Student: The target is cytochrome c from Pseudomonadota, possibly just one domain of it.

Target sequence: MDIAEGKALYAENCASCHGAELEGQPDWRSPGPDGRLPAPPHDETGHTWHHPDSVLFDYTKLGGEALMAQRGMEFGSGMPGFGDSLTDQQIRNILGYIRSTWPEDVKQAQAERTKADNGAN

Starting minibinder: SEKTLEAARRLAERMAENPEAVMYAIYKENGGKFSKKNRELAKEFLSRFSEIMNYYDRKKDKKEAMKELVKLILQKKYSLFRKLFRRMMR

Tutor: All structures and outcomes here are computed, with no measured affinity behind them.

Student: What does Ala42→Gln do to the binder?

Tutor: It ranks far lower than the starting design. Ala42, in the binder's third helix, rests against Pro31 in a target loop. With glutamine there is no reliable model of the complex, so I can only infer that the longer, polar side chain fits poorly where a methyl group sat.

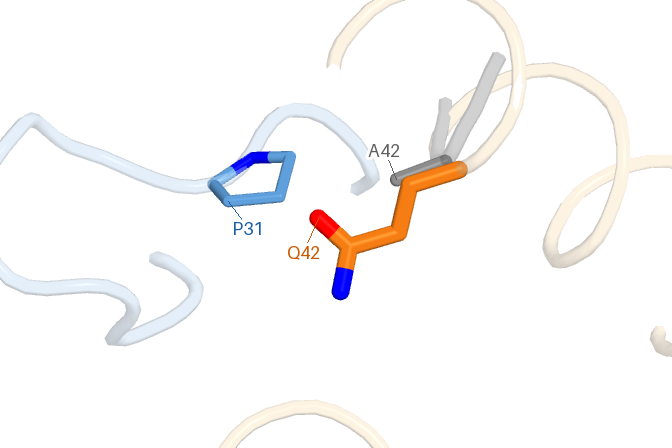
Ala42→Gln beside the target's Pro31, with the old side chain gray, the new one orange and target residues blue. These views use one predicted model apiece and draw its polar contacts as dashes; the text counts only contacts that most of the models share.

Student: How about Glu20→Tyr with Met23→Phe, in the second helix?

Tutor: That variant also ranks far lower. Glu20 lies against the target's Leu37 and hydrogen-bonds to its His47, while Met23 just grazes its Pro31. The rings may crowd this region, but without a dependable bound structure neither can be singled out.

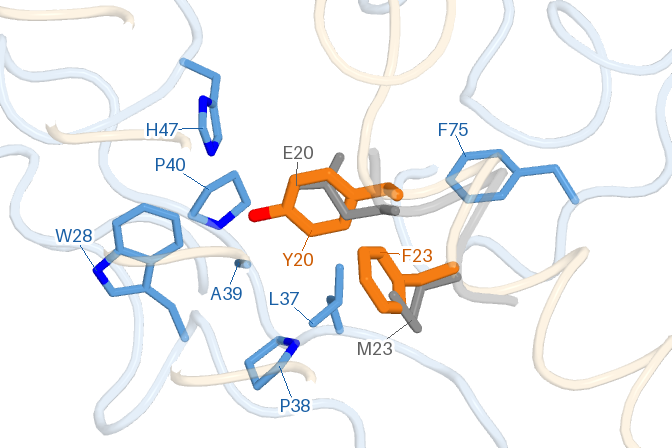
Glu20→Tyr and Met23→Phe near target residues including Leu37, His47 and Phe75.

Student: And Ala16→Glu, in the first helix?

Tutor: It ranks higher and becomes the parent, the design that further mutations build on and are compared with. Alanine hardly reaches the target's His51, whereas glutamate forms a salt bridge with the target's Arg113. That charge pairing probably outweighs the contact lost between binder Arg58 and target Val106.

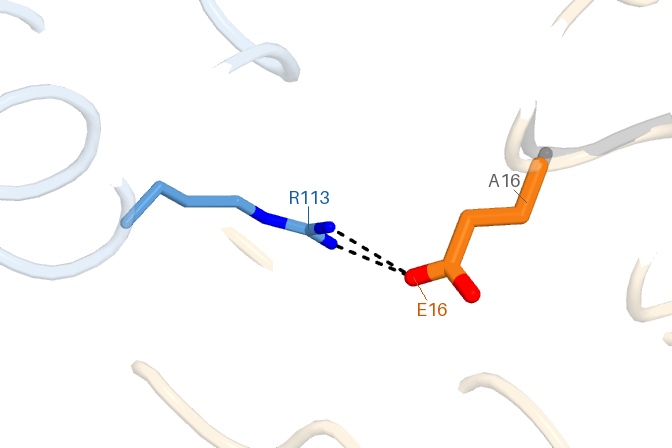
Ala16→Glu with the target's Arg113.

Student: What happens with Glu20→Lys?

Tutor: The variant ranks far below the parent. Glu20 nestles among the target's Leu37, Pro40 and Phe75 and hydrogen-bonds to its His47. Lysine yields no trustworthy placement, which suggests that a longer, positively charged side chain suits this largely nonpolar niche poorly.

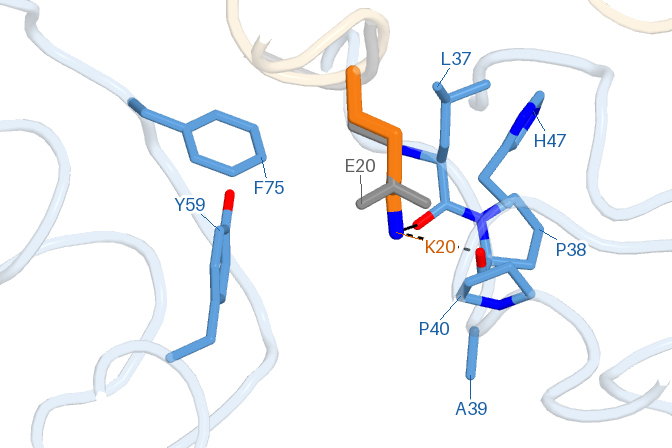
Glu20→Lys among target residues including Leu37, Pro40, His47 and Phe75.

Student: What about Asn18→Tyr together with Ala21→Trp?

Tutor: The pair ranks lower. Asn18, in a binder loop, hydrogen-bonds to the target's Tyr59; tyrosine keeps its contact with target Met68 but bonds to Arg71 instead. Trp21 retains alanine's contacts with target Met68 and Phe75, adding Met73 and a hydrogen bond to the Glu74 backbone. Meanwhile, binder Glu16 loses its salt bridge, and binder Arg14 lets go of target Arg71 and Met73. The added bulk may displace the first helix.

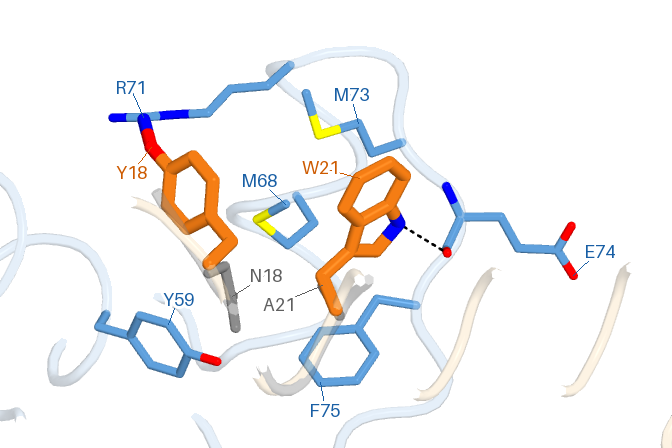
Ala21→Trp and Asn18→Tyr near the target's Tyr59, Met68, Arg71, Met73, Glu74 and Phe75.

Student: Suppose we combine Glu16→Tyr, Arg39→Ser and Arg58→Pro.

Tutor: The ranking falls a long way, and no convincing complex emerges. The mutations remove the charges that pair Glu16 with target Arg113 and Arg58 with target Asp105, while Arg39 only skims the target loop around Gly32. Proline could also disrupt the binder's third helix, but these effects cannot be separated.

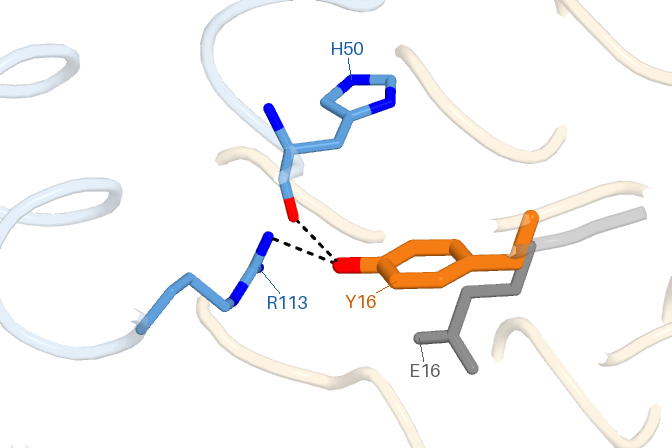
Glu16→Tyr with the target's His50 and Arg113.

Student: How do Tyr24→Thr and Arg58→Leu fare?

Tutor: Far lower than the parent, again with the binding geometry uncertain. Tyr24, in the second helix, lies against the target's Gly35, Arg36, Phe75 and Gly76, a span threonine seems too short to cover. Leucine cannot reproduce Arg58's salt bridge to target Asp105. Either loss could matter.

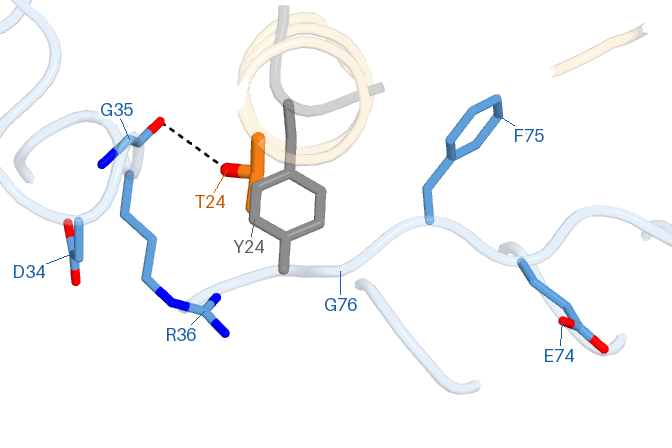
Tyr24→Thr near target residues including Gly35, Arg36, Phe75 and Gly76.

Student: What comes of Tyr24→Phe, Tyr27→Arg and Lys43→His?

Tutor: Together they rank far lower. Position 24 keeps its ring but loses its hydroxyl. In the parent, Tyr27 covers the target's Pro33 to Gly35 and hydrogen-bonds to the Pro33 backbone, while Lys43 forms a salt bridge with target Asp27, which the shorter, mostly neutral histidine is unlikely to preserve. No reliable structure is available to divide the blame.

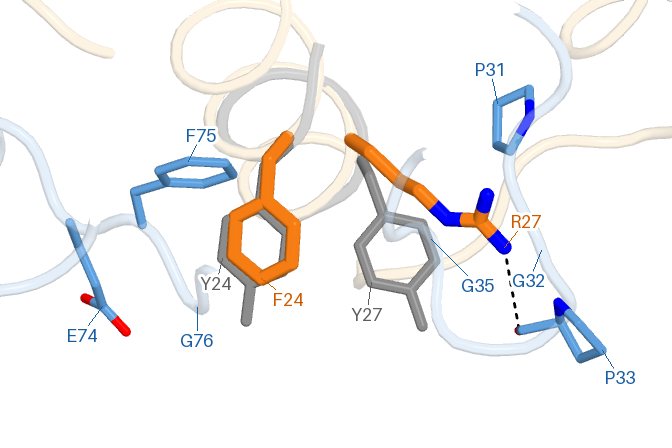
Tyr24→Phe and Tyr27→Arg near target residues including Pro33, Gly35 and Phe75.

Student: And Asn18→Phe by itself?

Tutor: This one ranks lower. The ring touches the target's Val55, Tyr59 and Met68 but cannot make asparagine's hydrogen bond to Tyr59. Binder Glu17 gains a backbone hydrogen bond with target His51, yet binder Arg14 loses its contacts and binder Asp57 its bond to target His50. Both aromatic replacements at 18 give up the Tyr59 bond, so a small polar residue seems the better fit.

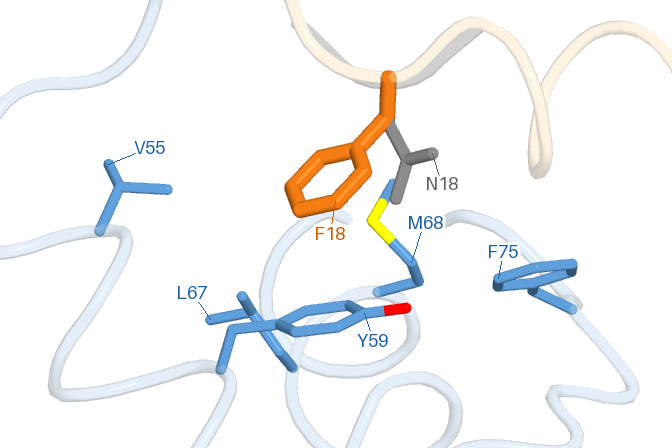
Asn18→Phe among the target's Val55, Tyr59, Leu67, Met68 and Phe75.

Student: Where does the combination of Glu20→Gln, Ser50→Asp and Asp57→Leu land?

Tutor: It ranks higher, and all three mutations pass into the new parent. Gln20 stays against target Leu37 and Phe75 but drops the hydrogen bond to His47. In the third helix, Asp50 now bonds to that histidine and turns serine's hydrogen bond with target Arg29 into a salt bridge. Leu57 gives up aspartate's polar links to target His50 and Arg113 but still lies against Trp49 and His50. Plausibly the acid suits the arginine and the leucine suits the rings, though no mutation is tested alone.

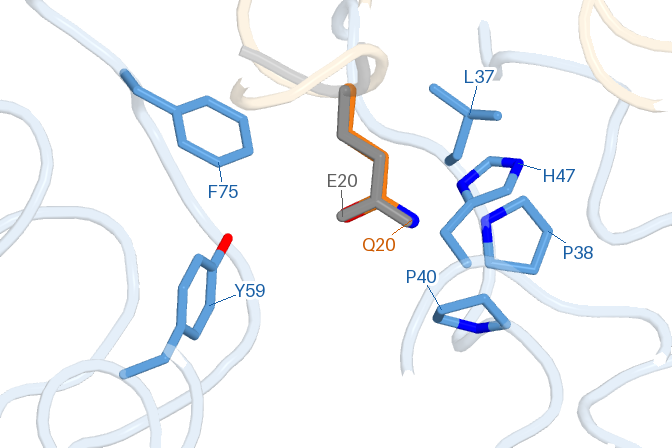
Glu20→Gln among target residues including Leu37, His47 and Phe75.

Student: What does Tyr24→Lys do?

Tutor: It ranks far lower. Lysine hydrogen-bonds to the target's Asp34 backbone and still touches Phe75, but abandons tyrosine's contacts with Gly35, Glu74 and Gly76. Binder Glu16 shifts from target Arg113 to His50, and binder Asn18 loses its bond to Tyr59. A flexible chain seems a poor substitute for a flat ring against these glycine-containing loops.

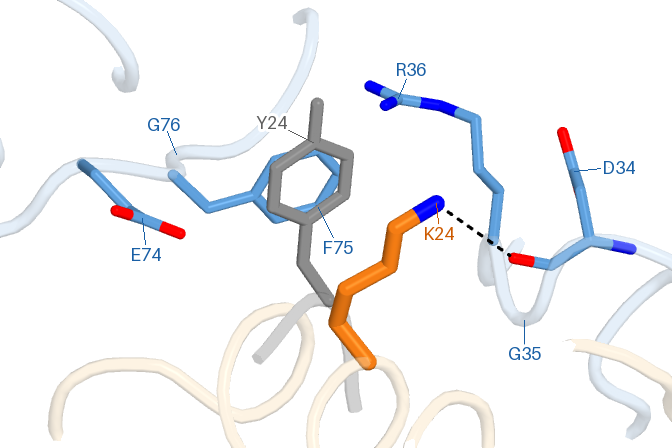
Tyr24→Lys near target residues including Asp34, Gly35, Phe75 and Gly76.

Student: How about Glu17→Ala, Phe34→Gln and Leu57→Trp?

Tutor: The parent stays, as this variant ranks lower. Alanine loses Glu17's salt bridge to target Arg71. Phe34, in a binder loop, touches the target's Pro31, Pro33 and Gly35, whereas glutamine reaches only Pro33. Trp57 meets the same target residues as leucine, Trp49 and His50. Reduced coverage of the proline-rich loop is one possible cause.

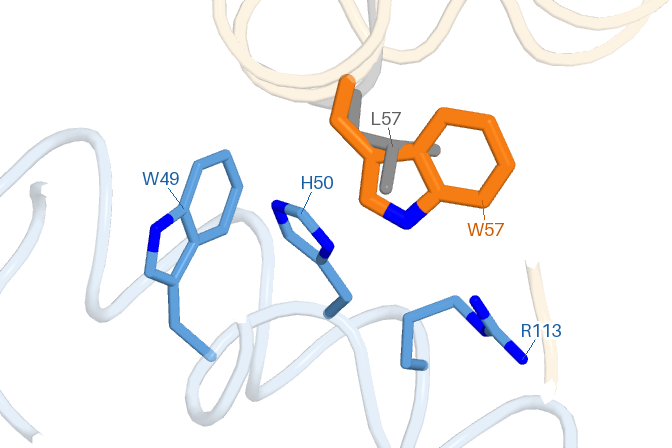
Leu57→Trp with the target's Trp49, His50 and Arg113.

Student: What if the only mutation is Glu17→Gln?

Tutor: It ranks about level with the parent, which is retained. The salt bridge to target Arg71 disappears, leaving glutamine just brushing target His51 and Met73, and binder Arg14 slips off Met73. That bridge apparently contributes little, so its loss is a doubtful explanation for the previous variant's decline.

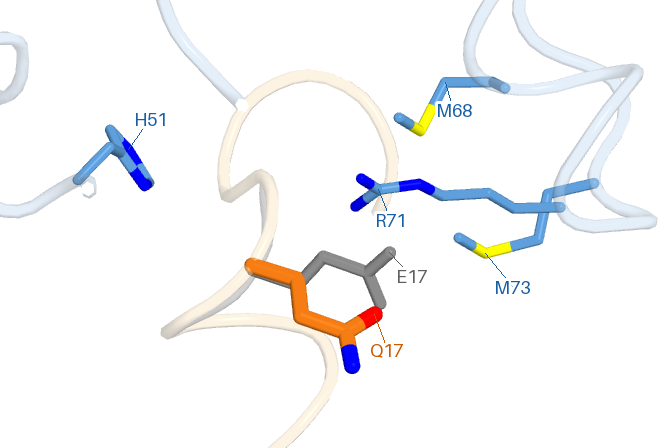
Glu17→Gln near the target's His51, Met68, Arg71 and Met73.

Student: And Tyr24→His?

Tutor: Lower, though the drop is smaller than with lysine. Histidine bonds to the target's Asp34 backbone and touches Gly35, Arg36 and Phe75, but misses Glu74 and Gly76. Contacts gained elsewhere, including those of binder Arg14 and Glu17 with target Arg71, do not make up the difference. The smaller ring probably does only part of tyrosine's job.

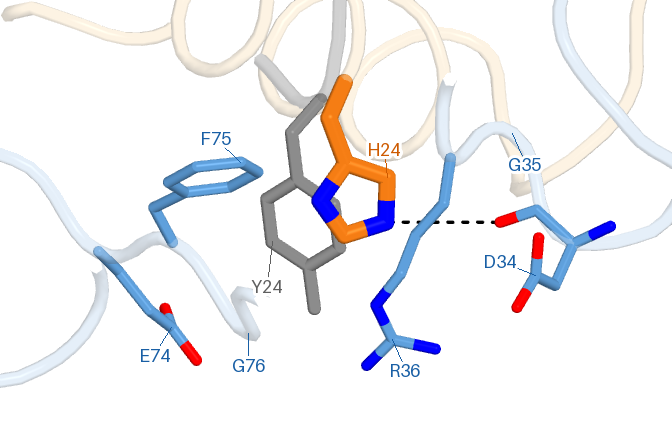
Tyr24→His near the target's Asp34, Gly35, Arg36, Glu74, Phe75 and Gly76.

Student: What is the result of Ala25→Gln with Lys62→Arg?

Tutor: This variant ranks higher and takes over as parent. Ala25 has no steady contact, and glutamine only grazes target Met73 and Glu74. Arg62, in the fourth helix, no longer presses against target Arg113 as lysine does, but remains a like charge nearby. These contacts hardly explain the gain. Changes elsewhere may help: binder Arg14 bonds to the target's Arg71 backbone, and binder Gln20 touches target Pro40 and bonds to the Pro38 backbone.

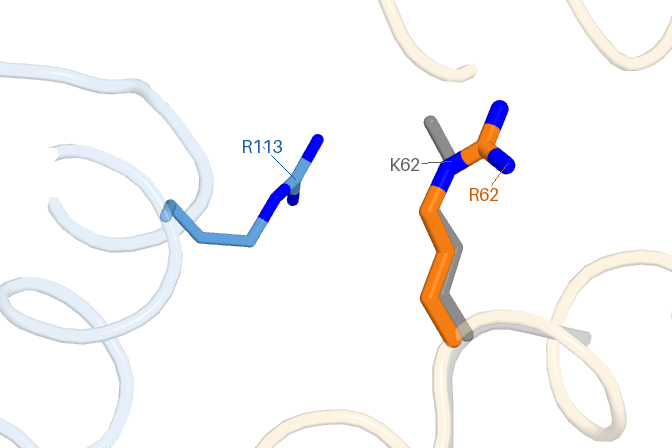
Lys62→Arg beside the target's Arg113.

Student: How does Arg14→Tyr compare?

Tutor: It ranks lower. Tyrosine preserves this first-helix position's contact with target Met73 but loses the hydrogen bond to the Arg71 backbone, while binder Asp50 gains contact with target His47. Arginine's long, flexible hydrogen-bond donor is probably better at reaching that backbone.

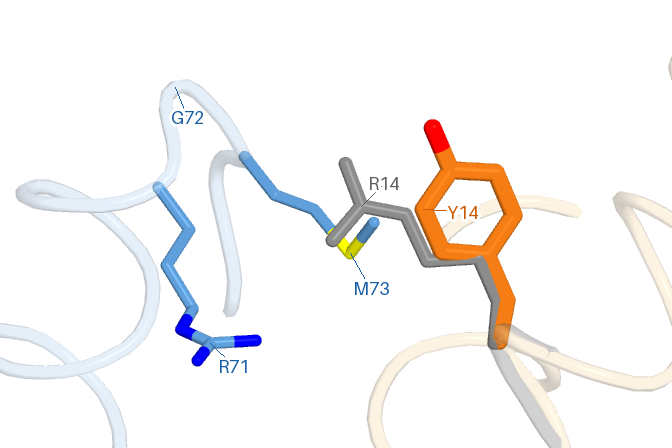
Arg14→Tyr with the target's Arg71, Gly72 and Met73.

Student: Which design comes out best overall?

Tutor: The one carrying Ala16→Glu, Glu20→Gln, Ala25→Gln, Ser50→Asp, Asp57→Leu and Lys62→Arg. It ranks far higher than the start, with a confidently predicted interface.

Final sequence: SEKTLEAARRLAERMEENPQAVMYQIYKENGGKFSKKNRELAKEFLSRFDEIMNYYLRKKDRKEAMKELVKLILQKKYSLFRKLFRRMMR

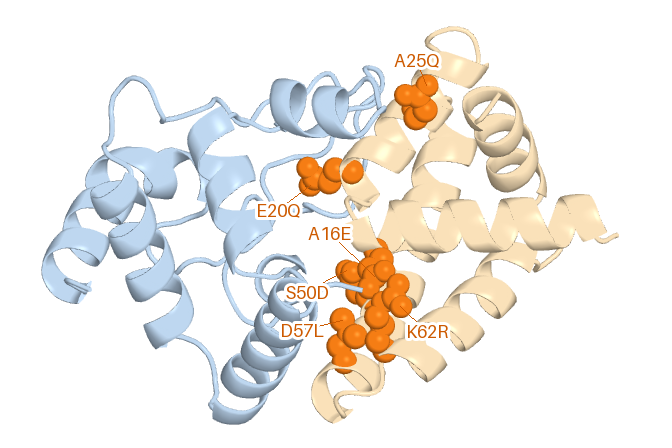
The final complex, with the target pale blue, the binder pale orange and side chains that differ from the start as orange spheres.

Student: So what does this target want from a binder?

Tutor: The predictions favor tyrosine at binder position 24, spanning the target loops around Gly35 and Phe75, and a small alanine at 42 against target Pro31. They favor an acid at 16 for target Arg113, asparagine at 18 for Tyr59, and arginine at 14 for the Arg71 backbone.

Other preferences rest on combined mutations and are less certain. On the binder, these are glutamine at 20 beside target Leu37 and Phe75, aspartate at 50 for Arg29 and His47, and leucine at 57 against Trp49 and His50. The same caution applies to keeping the binder's Tyr27 and Phe34 on the loop around target Pro33, and its Lys43 and Arg58 opposite target Asp27 and Asp105.

The charge at binder position 17 looks optional. The predictions argue against lysine at 20, a smaller or flexible replacement at 24, glutamine at 42, and aromatic rings at 14 or 18, even where a ring touches more of the target.